# Fitting a nanobody to a glycosyl transferase domain protein

The starting nanobody covers a charge-rich surface of helices, strands and loops on its target, a bacterial glycosyl transferase family 28 C-terminal domain-containing protein. Every structure and binding effect here is computed, not measured.

Target sequence: MIFVCVGSRKFQFNRLIEKIDELVGAGFIKDEVFAQTAATTYIPKYIESKPYLSSDEFRLYQSRADLIITHGGTGAMLGALKLGKQVIAVPRLFKYGEHSDDHQTQVAGVLENQGYLRCVLDVDELLETIERLEKNPIEKKYTNPSQVVSIIEQFIMKGS

Starting nanobody: QVQLQESGGGLVQAGGSLRLSCAASGSNFKLLEVGWYRQAPGKQRELLASITTDGNTIYADSVKDRFTISRDNAKNTVYLQINSLKPEDTAVYYCNSHDGKSFVRRRTYWGQGTQVTVSS

Predicted starting complex, target first:
């Protein structure tokens, strides 16, 4: 199953949810897709979705997923990596009204540079990225969370 | 033309138990990963448990001490044992499975559901 999560309840993520729904509707993605949509205003036509999940529901969908497509929230990305999942991060961007700034690109960029996940800025690249991950799964395991958290903290402290 | 079939639902008193079954029609469809879901009246469908081909299981915290998912690969069947049933467990119970290992290109198949009704 593919689990899609968008984090924040305050901001829409129409760009991601609409792209995934289009890919399913066009038959490019045939697996089960479930999306946590929060404040997204686009109403999916083909995928199953729920605006809000309890912490237990969220963890359950993460655990069942083979692929997690997530916004660039640190907690969401690290939570998925702790479960050993294949992860695509789609950072929320200020220019699309998805967040108050672009800070998610920084953390997602760090994790991609460390080889833990793929970061997608343009959702038109999303299908190709999904297909690449299926053919060539990321093998690097998130086995030292203290080290990864330290790298992120050092990056954030330098940027402040 | 793959169809999944749930069975084993019914009316039961609170504190009772049922064993739900998920099987495939068609001789050449092998159940792979199977998920059990339920949908109560006026609510969205919720995931309860799943089991991989290798027998690895996950459970929702709300049911983990009362529900047990298992599989019999020789019978091509997955079971959900549901114990200590409460009125809030009243729902239609669904299973699903997939037709392959490709998480992009595999298809998901659903059953029609089996009704579980728990009287107080």
């Amino acid at each position: 199953m593919i689990f899609v999560c968008v984090g924040s309840r305050k901001f829409q993520f129409n760009r991601l949810i609409e792209k995934i729904d289009e890919l399913v509707g066009a038959g490019f993605i045939k697996d089960e897709v479930f999306a946590q949509t929060a404040a997204t205003t686009y109403i999916p036509k083909y995928i199953e979705s729920k605006p809000y999940l309890s912490s237990d529901e969220f963890r359950l969908y993460q655990s069942r997923a083979d692929l997690i497509i997530t916004h660039g929230g640190t907690g969401a990305m690290l939570g998925a990596l702790k479960l050993g999942k294949q992860v695509i991060a789609v950072p929320r961007l200020f220019k699309y009204g998805e967040h108050s700034d672009d800070h998610q690109t920084q953390v997602a960029g760090v994790l991609e540079n460390q080889g833990y996940l793929r970061c997608v800025l343009d959702v038109d690249e999303l299908l190709e990225t999904i297909e690449r991950l299926e053919k060539n799964p990321i093998e690097k395991k998130y086995t030292n969370p203290s080290q990864v958290v330290s790298i992120i903290e050092q990056f954030i402290m330098k940027g402040s | 033309q793959v169809q999944l079939q749930e069975s084993g639902g019914g009316l039961v008193q609170a504190g009772g138990s049922l064993r739900l079954s998920c099987a495939a029609s068609g001789s050449n469809f092998k159940l792979l990963e199977v998920g059990w879901y339920r949908q109560a009246p006026g609510k969205q469908r919720e995931l309860l448990a799943s089991i991989t081909t290798d027998g690895n299981t996950i459970y929702a915290d709300s049911v983990k001490d009362r529900f047990t998912i298992s599989r019999d690969n020789a019978k091509n069947t997955v079971y959900l044992q549901i114990n200590s049933l409460k009125p809030e467990d009243t729902a239609v119970y669904y299973c699903n499975s997939h037709d392959g290992k490709s998480f992009v290109r595999r298809r998901t198949y659903w059953g029609q559901g089996t009704q579980v009704t728990v009287s107080s």

Numbering is sequential along each chain, without an antibody scheme. Residues are the binder's unless marked as the target's.

## F103→W and V104→A

Q: Where does this CDR3 variant stand relative to the starting design?

A: Ahead, in predicted binding. W103 keeps phenylalanine's packing against target D66, L67 and E134 and also reaches target Q86 and L133. A104 leaves target I130 but retains its backbone hydrogen bond to target K30, while R105 loses a salt bridge to target E131. Either mutation could explain the gain, and both carry forward.

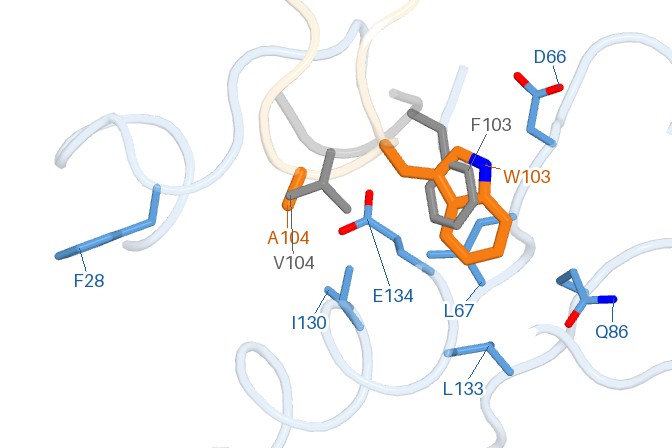
F103→W and V104→A near target L67, Q86 and L133, with old side chains gray, new ones orange and target residues blue. Dashes in these pictures mark polar contacts in a single prediction; the text follows the consensus of the predictions, so the two can differ.

## S102→N and T108→N

Q: Would this variant bind more weakly than the best design so far, or more strongly?

A: Much more weakly, the model predicts. N102 slips off target E134. T108 hydrogen-bonds along the target's K30–E32 loop, whereas N108 only grazes target D31 and D66, so CDR3 may lose an anchor.

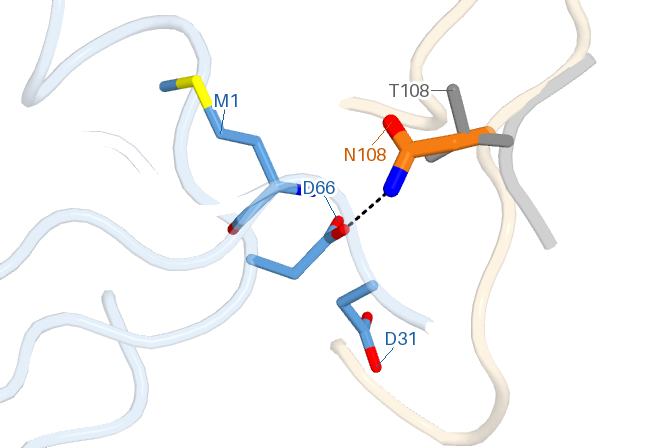
T108→N near target D31 and D66, with the old binder overlaid on the new pose.

## G35→V and R107→N

Q: How does this pair look for binding?

A: Poor; predicted binding deteriorates sharply, and the binder cannot be placed reliably. G35 in CDR1 brushes target R64, where valine may not fit. Removing R107's positive charge beside target K30 should ease repulsion, but any such benefit is hidden.

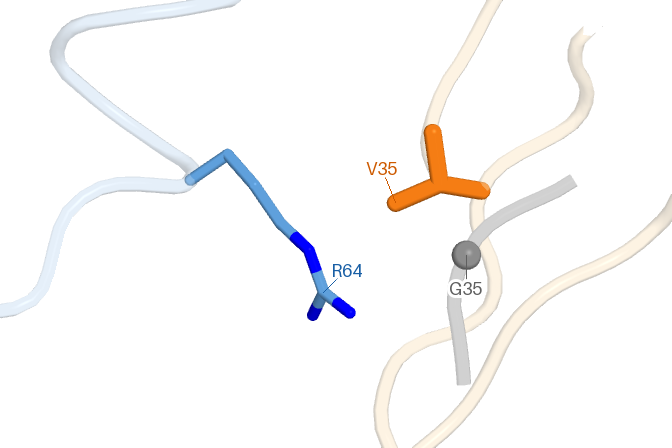
G35→V beside target R64.

## W103→F and R106→A

Q: Where does this variant stand against the best design so far?

A: Behind, by prediction. F103 keeps tryptophan's packing partners and adds target I2 and I130. A106 retains a backbone bond to target D31 but loses arginine's salt bridges to target D31 and D66, plausibly the costlier change.

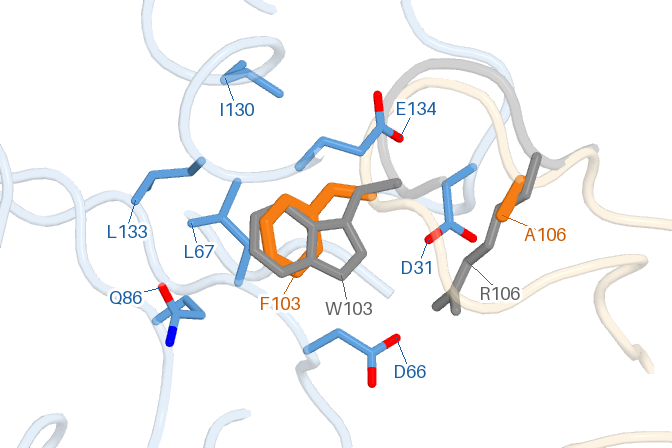
W103→F and R106→A near target D31, D66 and L67.

## Y59→W and N96→R

Q: Would these mutations weaken binding or strengthen it?

A: They are predicted to weaken it greatly, leaving no dependable pose. Y59 in CDR2 bonds to target R59 through its backbone, while N96 in CDR3 hydrogen-bonds to target E32 and R64. A long, positive replacement for N96 could crowd that site and repel target R64.

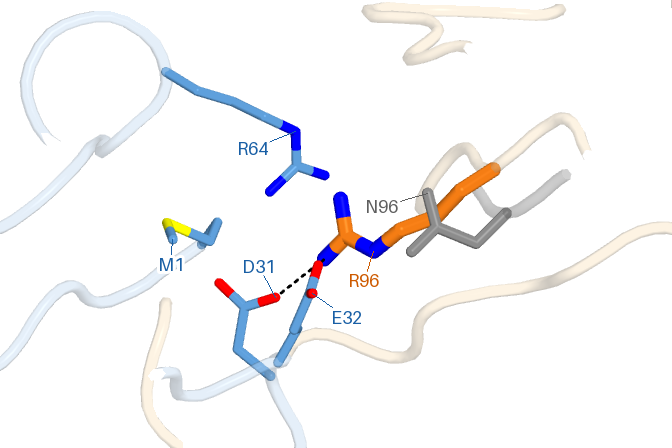
N96→R near target E32 and R64.

## E33→Y and R105→Y

Q: How do these tyrosines look for binding?

A: Very poor in the model, with the binder's position unresolved. E33 in CDR1 forms a salt bridge with target R64 that tyrosine cannot replace, which may outweigh relief from repulsion by target D66. R105 has only glancing contact with target K30 and E134 to lose.

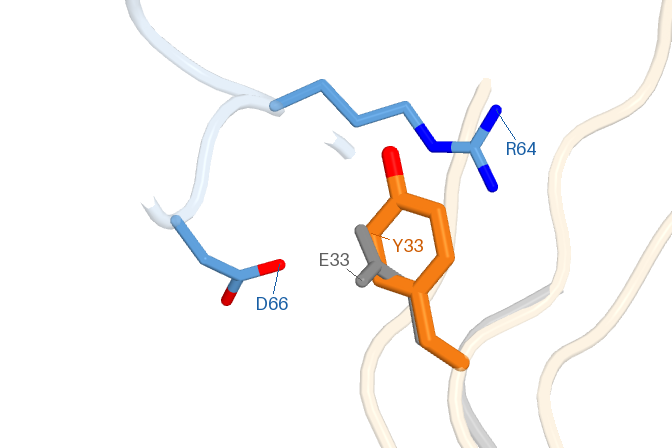
E33→Y near target R64 and D66, overlaid on the earlier design's pose.

## Y59→E, N96→H and A104→V

Q: Where does this variant fall relative to the best design so far?

A: Far behind in predicted binding, with no trustworthy new contacts. Y59 and A104 bond through their backbones, so a bulkier histidine disrupting N96's bonds to target E32 and R64 is one plausible cause.

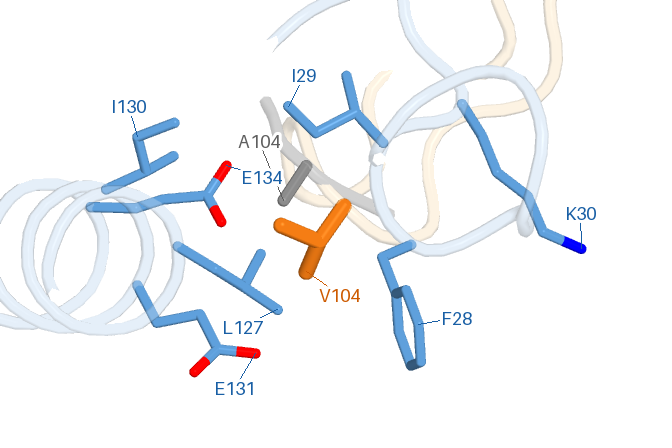
A104→V near target K30, I130 and E134.

## W103→K and T108→Y

Q: Would this variant bind more weakly or more strongly?

A: Far more weakly, by prediction, and no clear binding mode emerges. Flexible, charged lysine probably cannot mimic tryptophan's broad face against target L67 and L133. Tyrosine may also be too large for threonine's place beside target D31 and E32.

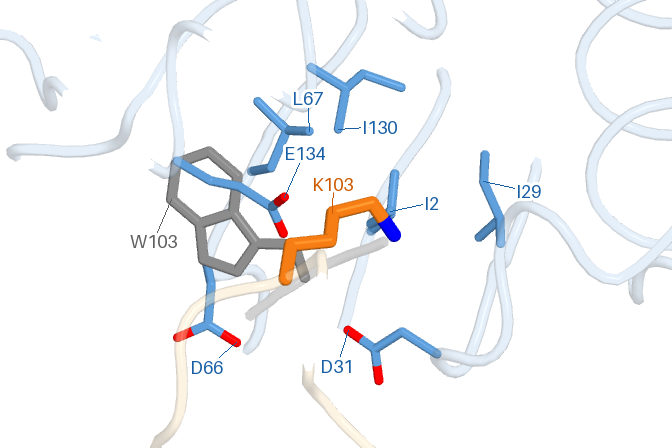
W103→K near target D66, L67 and E134, overlaid on the earlier design's pose.

## I58→F and W103→Y

Q: How do these rings look for binding?

A: Poor; computed binding falls steeply. F58 in CDR2 still rests against target L60 and S63 but loses target R64, as does framework Y37. Y103 keeps tryptophan's packing partners but loses the backbone bond to target E134. The ring at 58 may unsettle the fit around the target's R64.

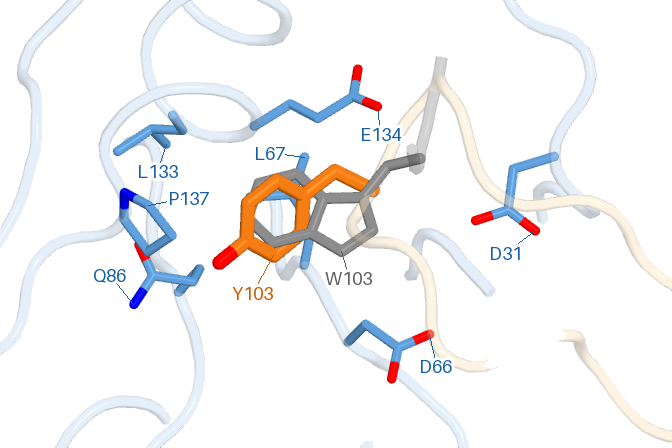
W103→Y near target L67, L133 and E134.

## S50→R and Y59→R

Q: Where does this CDR2 variant stand against the best design so far?

A: Far behind, according to the model, which finds no convincing placement. S50 lies against target R64, and Y59 bonds to target R59. Adding bulky positive groups beside these arginines probably brings crowding and repulsion.

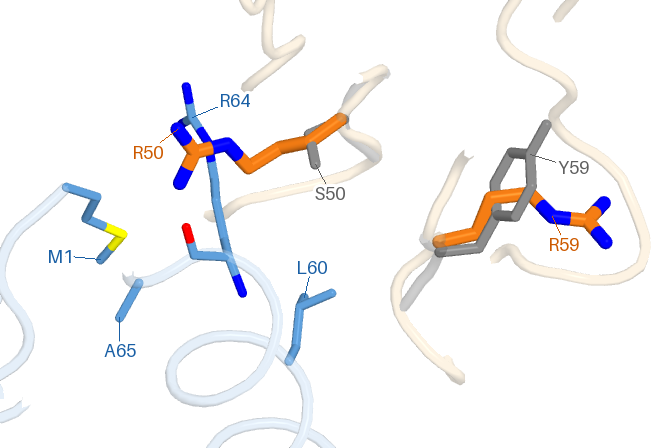
S50→R and Y59→R with target L60 and R64, overlaid on the earlier design's pose.

## L31→I and H98→Y

Q: Would this pair make binding weaker or stronger?

A: Stronger, the model predicts. H98 in CDR3 makes no lasting contact, but Y98 packs against and hydrogen-bonds to target E32 and R64. Tyrosine's longer reach and hydroxyl seem suited to this charged pair. Neither L31 nor I31 in CDR1 steadily touches the target, though an indirect contribution is possible. Both mutations carry forward.

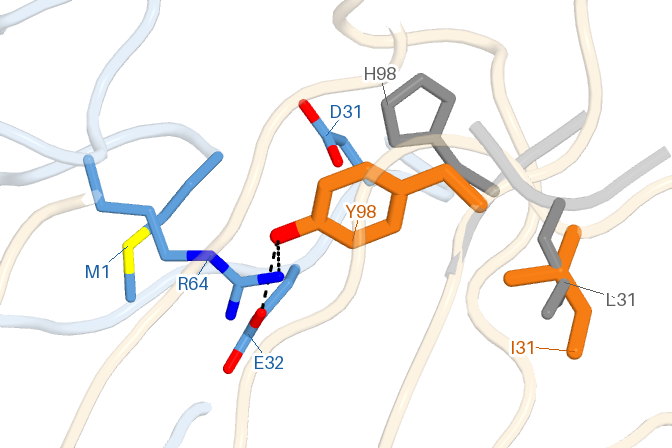
H98→Y and L31→I with target E32 and R64.

## Y98→S, R106→F and R107→M

Q: How does this trio look for binding?

A: Poor; predicted binding drops heavily, and the pose is uncertain. Serine probably cannot span Y98's distance to target E32 and R64, and phenylalanine cannot form R106's salt bridges to target D31 and D66. R107 only skims target K30 beforehand.

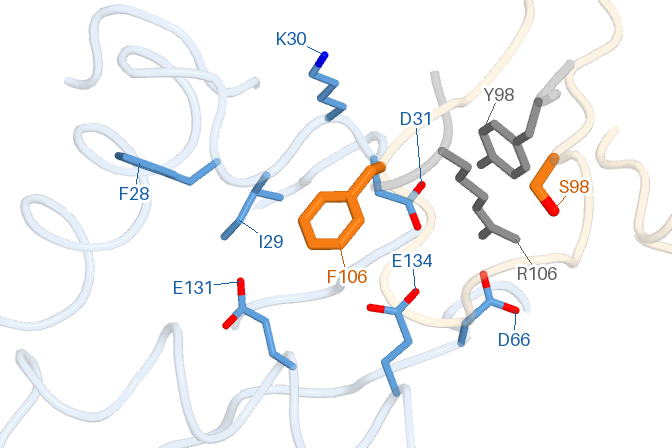
R106→F and Y98→S with target D31 and D66.

## S50→A, Y59→F and T108→V

Q: Where does this variant stand relative to the best design so far?

A: Ahead, by prediction. A50 still meets target R64, and F59 keeps the backbone bond to target R59. V108 gives up threonine's hydrogen bond to target E32 but still packs there, adding packing against target D31 and a backbone bond to target K30. Valine's threonine-like shape may suit this loop, although no mutation is tested alone. All three carry forward.

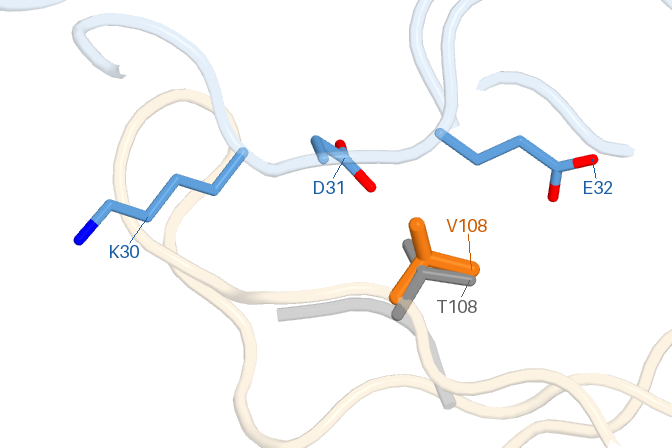
T108→V beside target K30, D31 and E32.

## W103→F and A104→V

Q: Would restoring these starting residues weaken binding or strengthen it?

A: Probably neither; predicted binding is roughly equal. F103 trades packing against target D66, Q86 and L133 for target I2 and I130, and gains a backbone bond to target E134. V104 keeps the backbone bond to target K30. The earlier advantage of W103 with A104 apparently depends on context, but both stay.

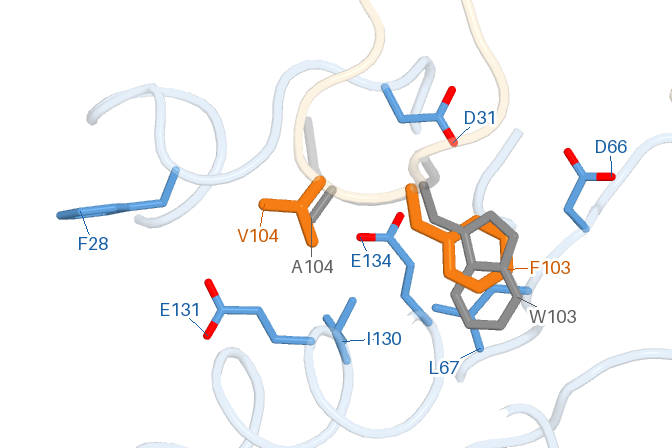
W103→F and A104→V near target L67, I130 and E134.

## I58→Y, F59→L and R106→N

Q: How does this combination look for binding?

A: Poor; modelled binding is far weaker, with no reliable pose. Neutral asparagine cannot replace R106's salt bridges, and tyrosine may overfill I58's place against target L60, S63 and R64. Leucine could in principle keep F59's backbone bond.

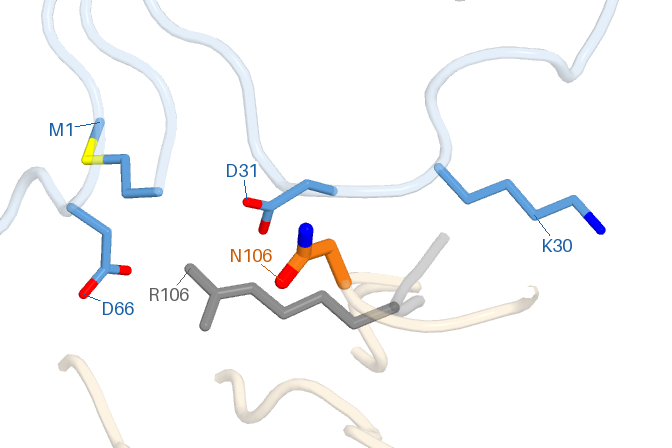
R106→N near target D31 and D66, overlaid on the earlier design's pose.

## F59→Q and R106→H

Q: Where does this variant fall against the best design so far?

A: Far behind in predicted binding, and its placement is doubtful. Histidine, shorter and mostly neutral, seems a poor substitute for arginine at target D31 and D66. F59 contacts target R59 through its backbone, but losing its ring could matter indirectly.

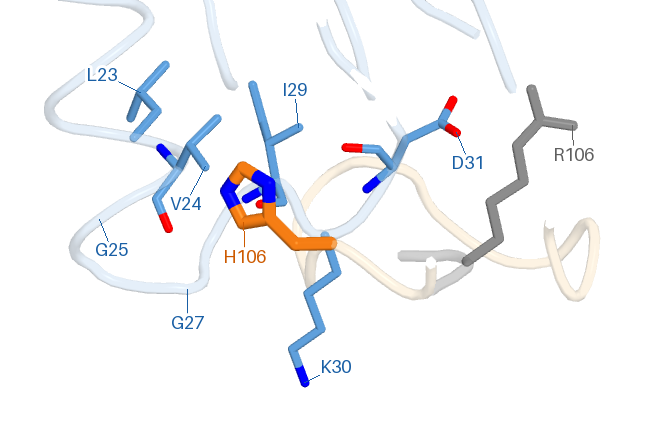
R106→H near target K30 and D31, overlaid on the earlier design's pose.

## I58→W, W103→S and R106→W

Q: Would this variant bind more weakly or more strongly?

A: Much more weakly, the model predicts, without settling on a pose. Tryptophan adds bulk where I58 meets target L60, serine removes the ring against target L67 and L133, and position 106 loses the charge that pairs with target D31 and D66. Any of these could contribute.

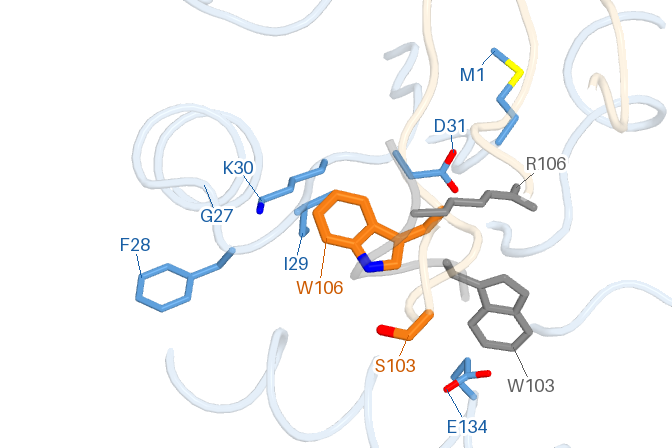
R106→W and W103→S with target D31 and E134, overlaid on the earlier design's pose.

## The final design

The best design overall carries L31→I, S50→A, Y59→F, H98→Y, F103→W, V104→A and T108→V. It is predicted to bind far better than the start, with a confidently modelled interface.

Final sequence: QVQLQESGGGLVQAGGSLRLSCAASGSNFKILEVGWYRQAPGKQRELLAAITTDGNTIFADSVKDRFTISRDNAKNTVYLQINSLKPEDTAVYYCNSYDGKSWARRRVYWGQGTQVTVSS

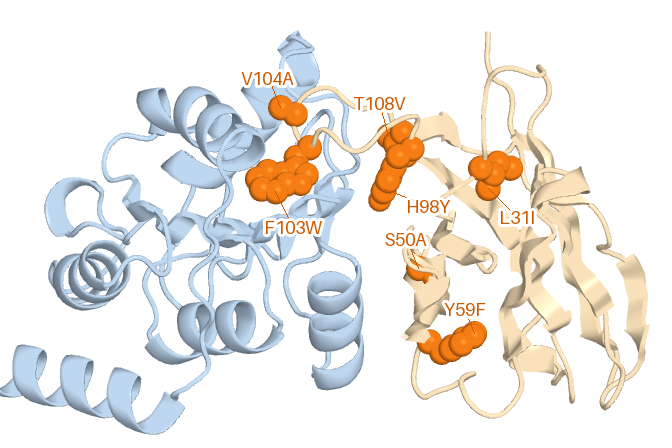
The whole final complex, with the target pale blue, the binder pale orange and side chains that differ from the start as orange spheres.

## What this target wants from a binder

Because every variant combines mutations, preferences at single positions are inferences. Around target E32 and R64, the predictions favor neutral hydrogen-bonding side chains: Y37, N96 and Y98. Along the target helix bearing L60 and R64, they favor aliphatic L47 and I58 with a small residue at 50, while D61 pairs with target R59.

Further along CDR3, they favor arginine at 106 for target D31 and D66, and tryptophan or phenylalanine at 103 against target L67. Alanine or valine at 104 and a compact, branched residue such as valine at 108 accompany backbone bonds to target K30.

The predictions disfavor variants that remove the charge at 33 or 106, enlarge 35, 50 or 96, put a ring at 58, place lysine, serine or tyrosine at 103, or use asparagine or tyrosine at 108.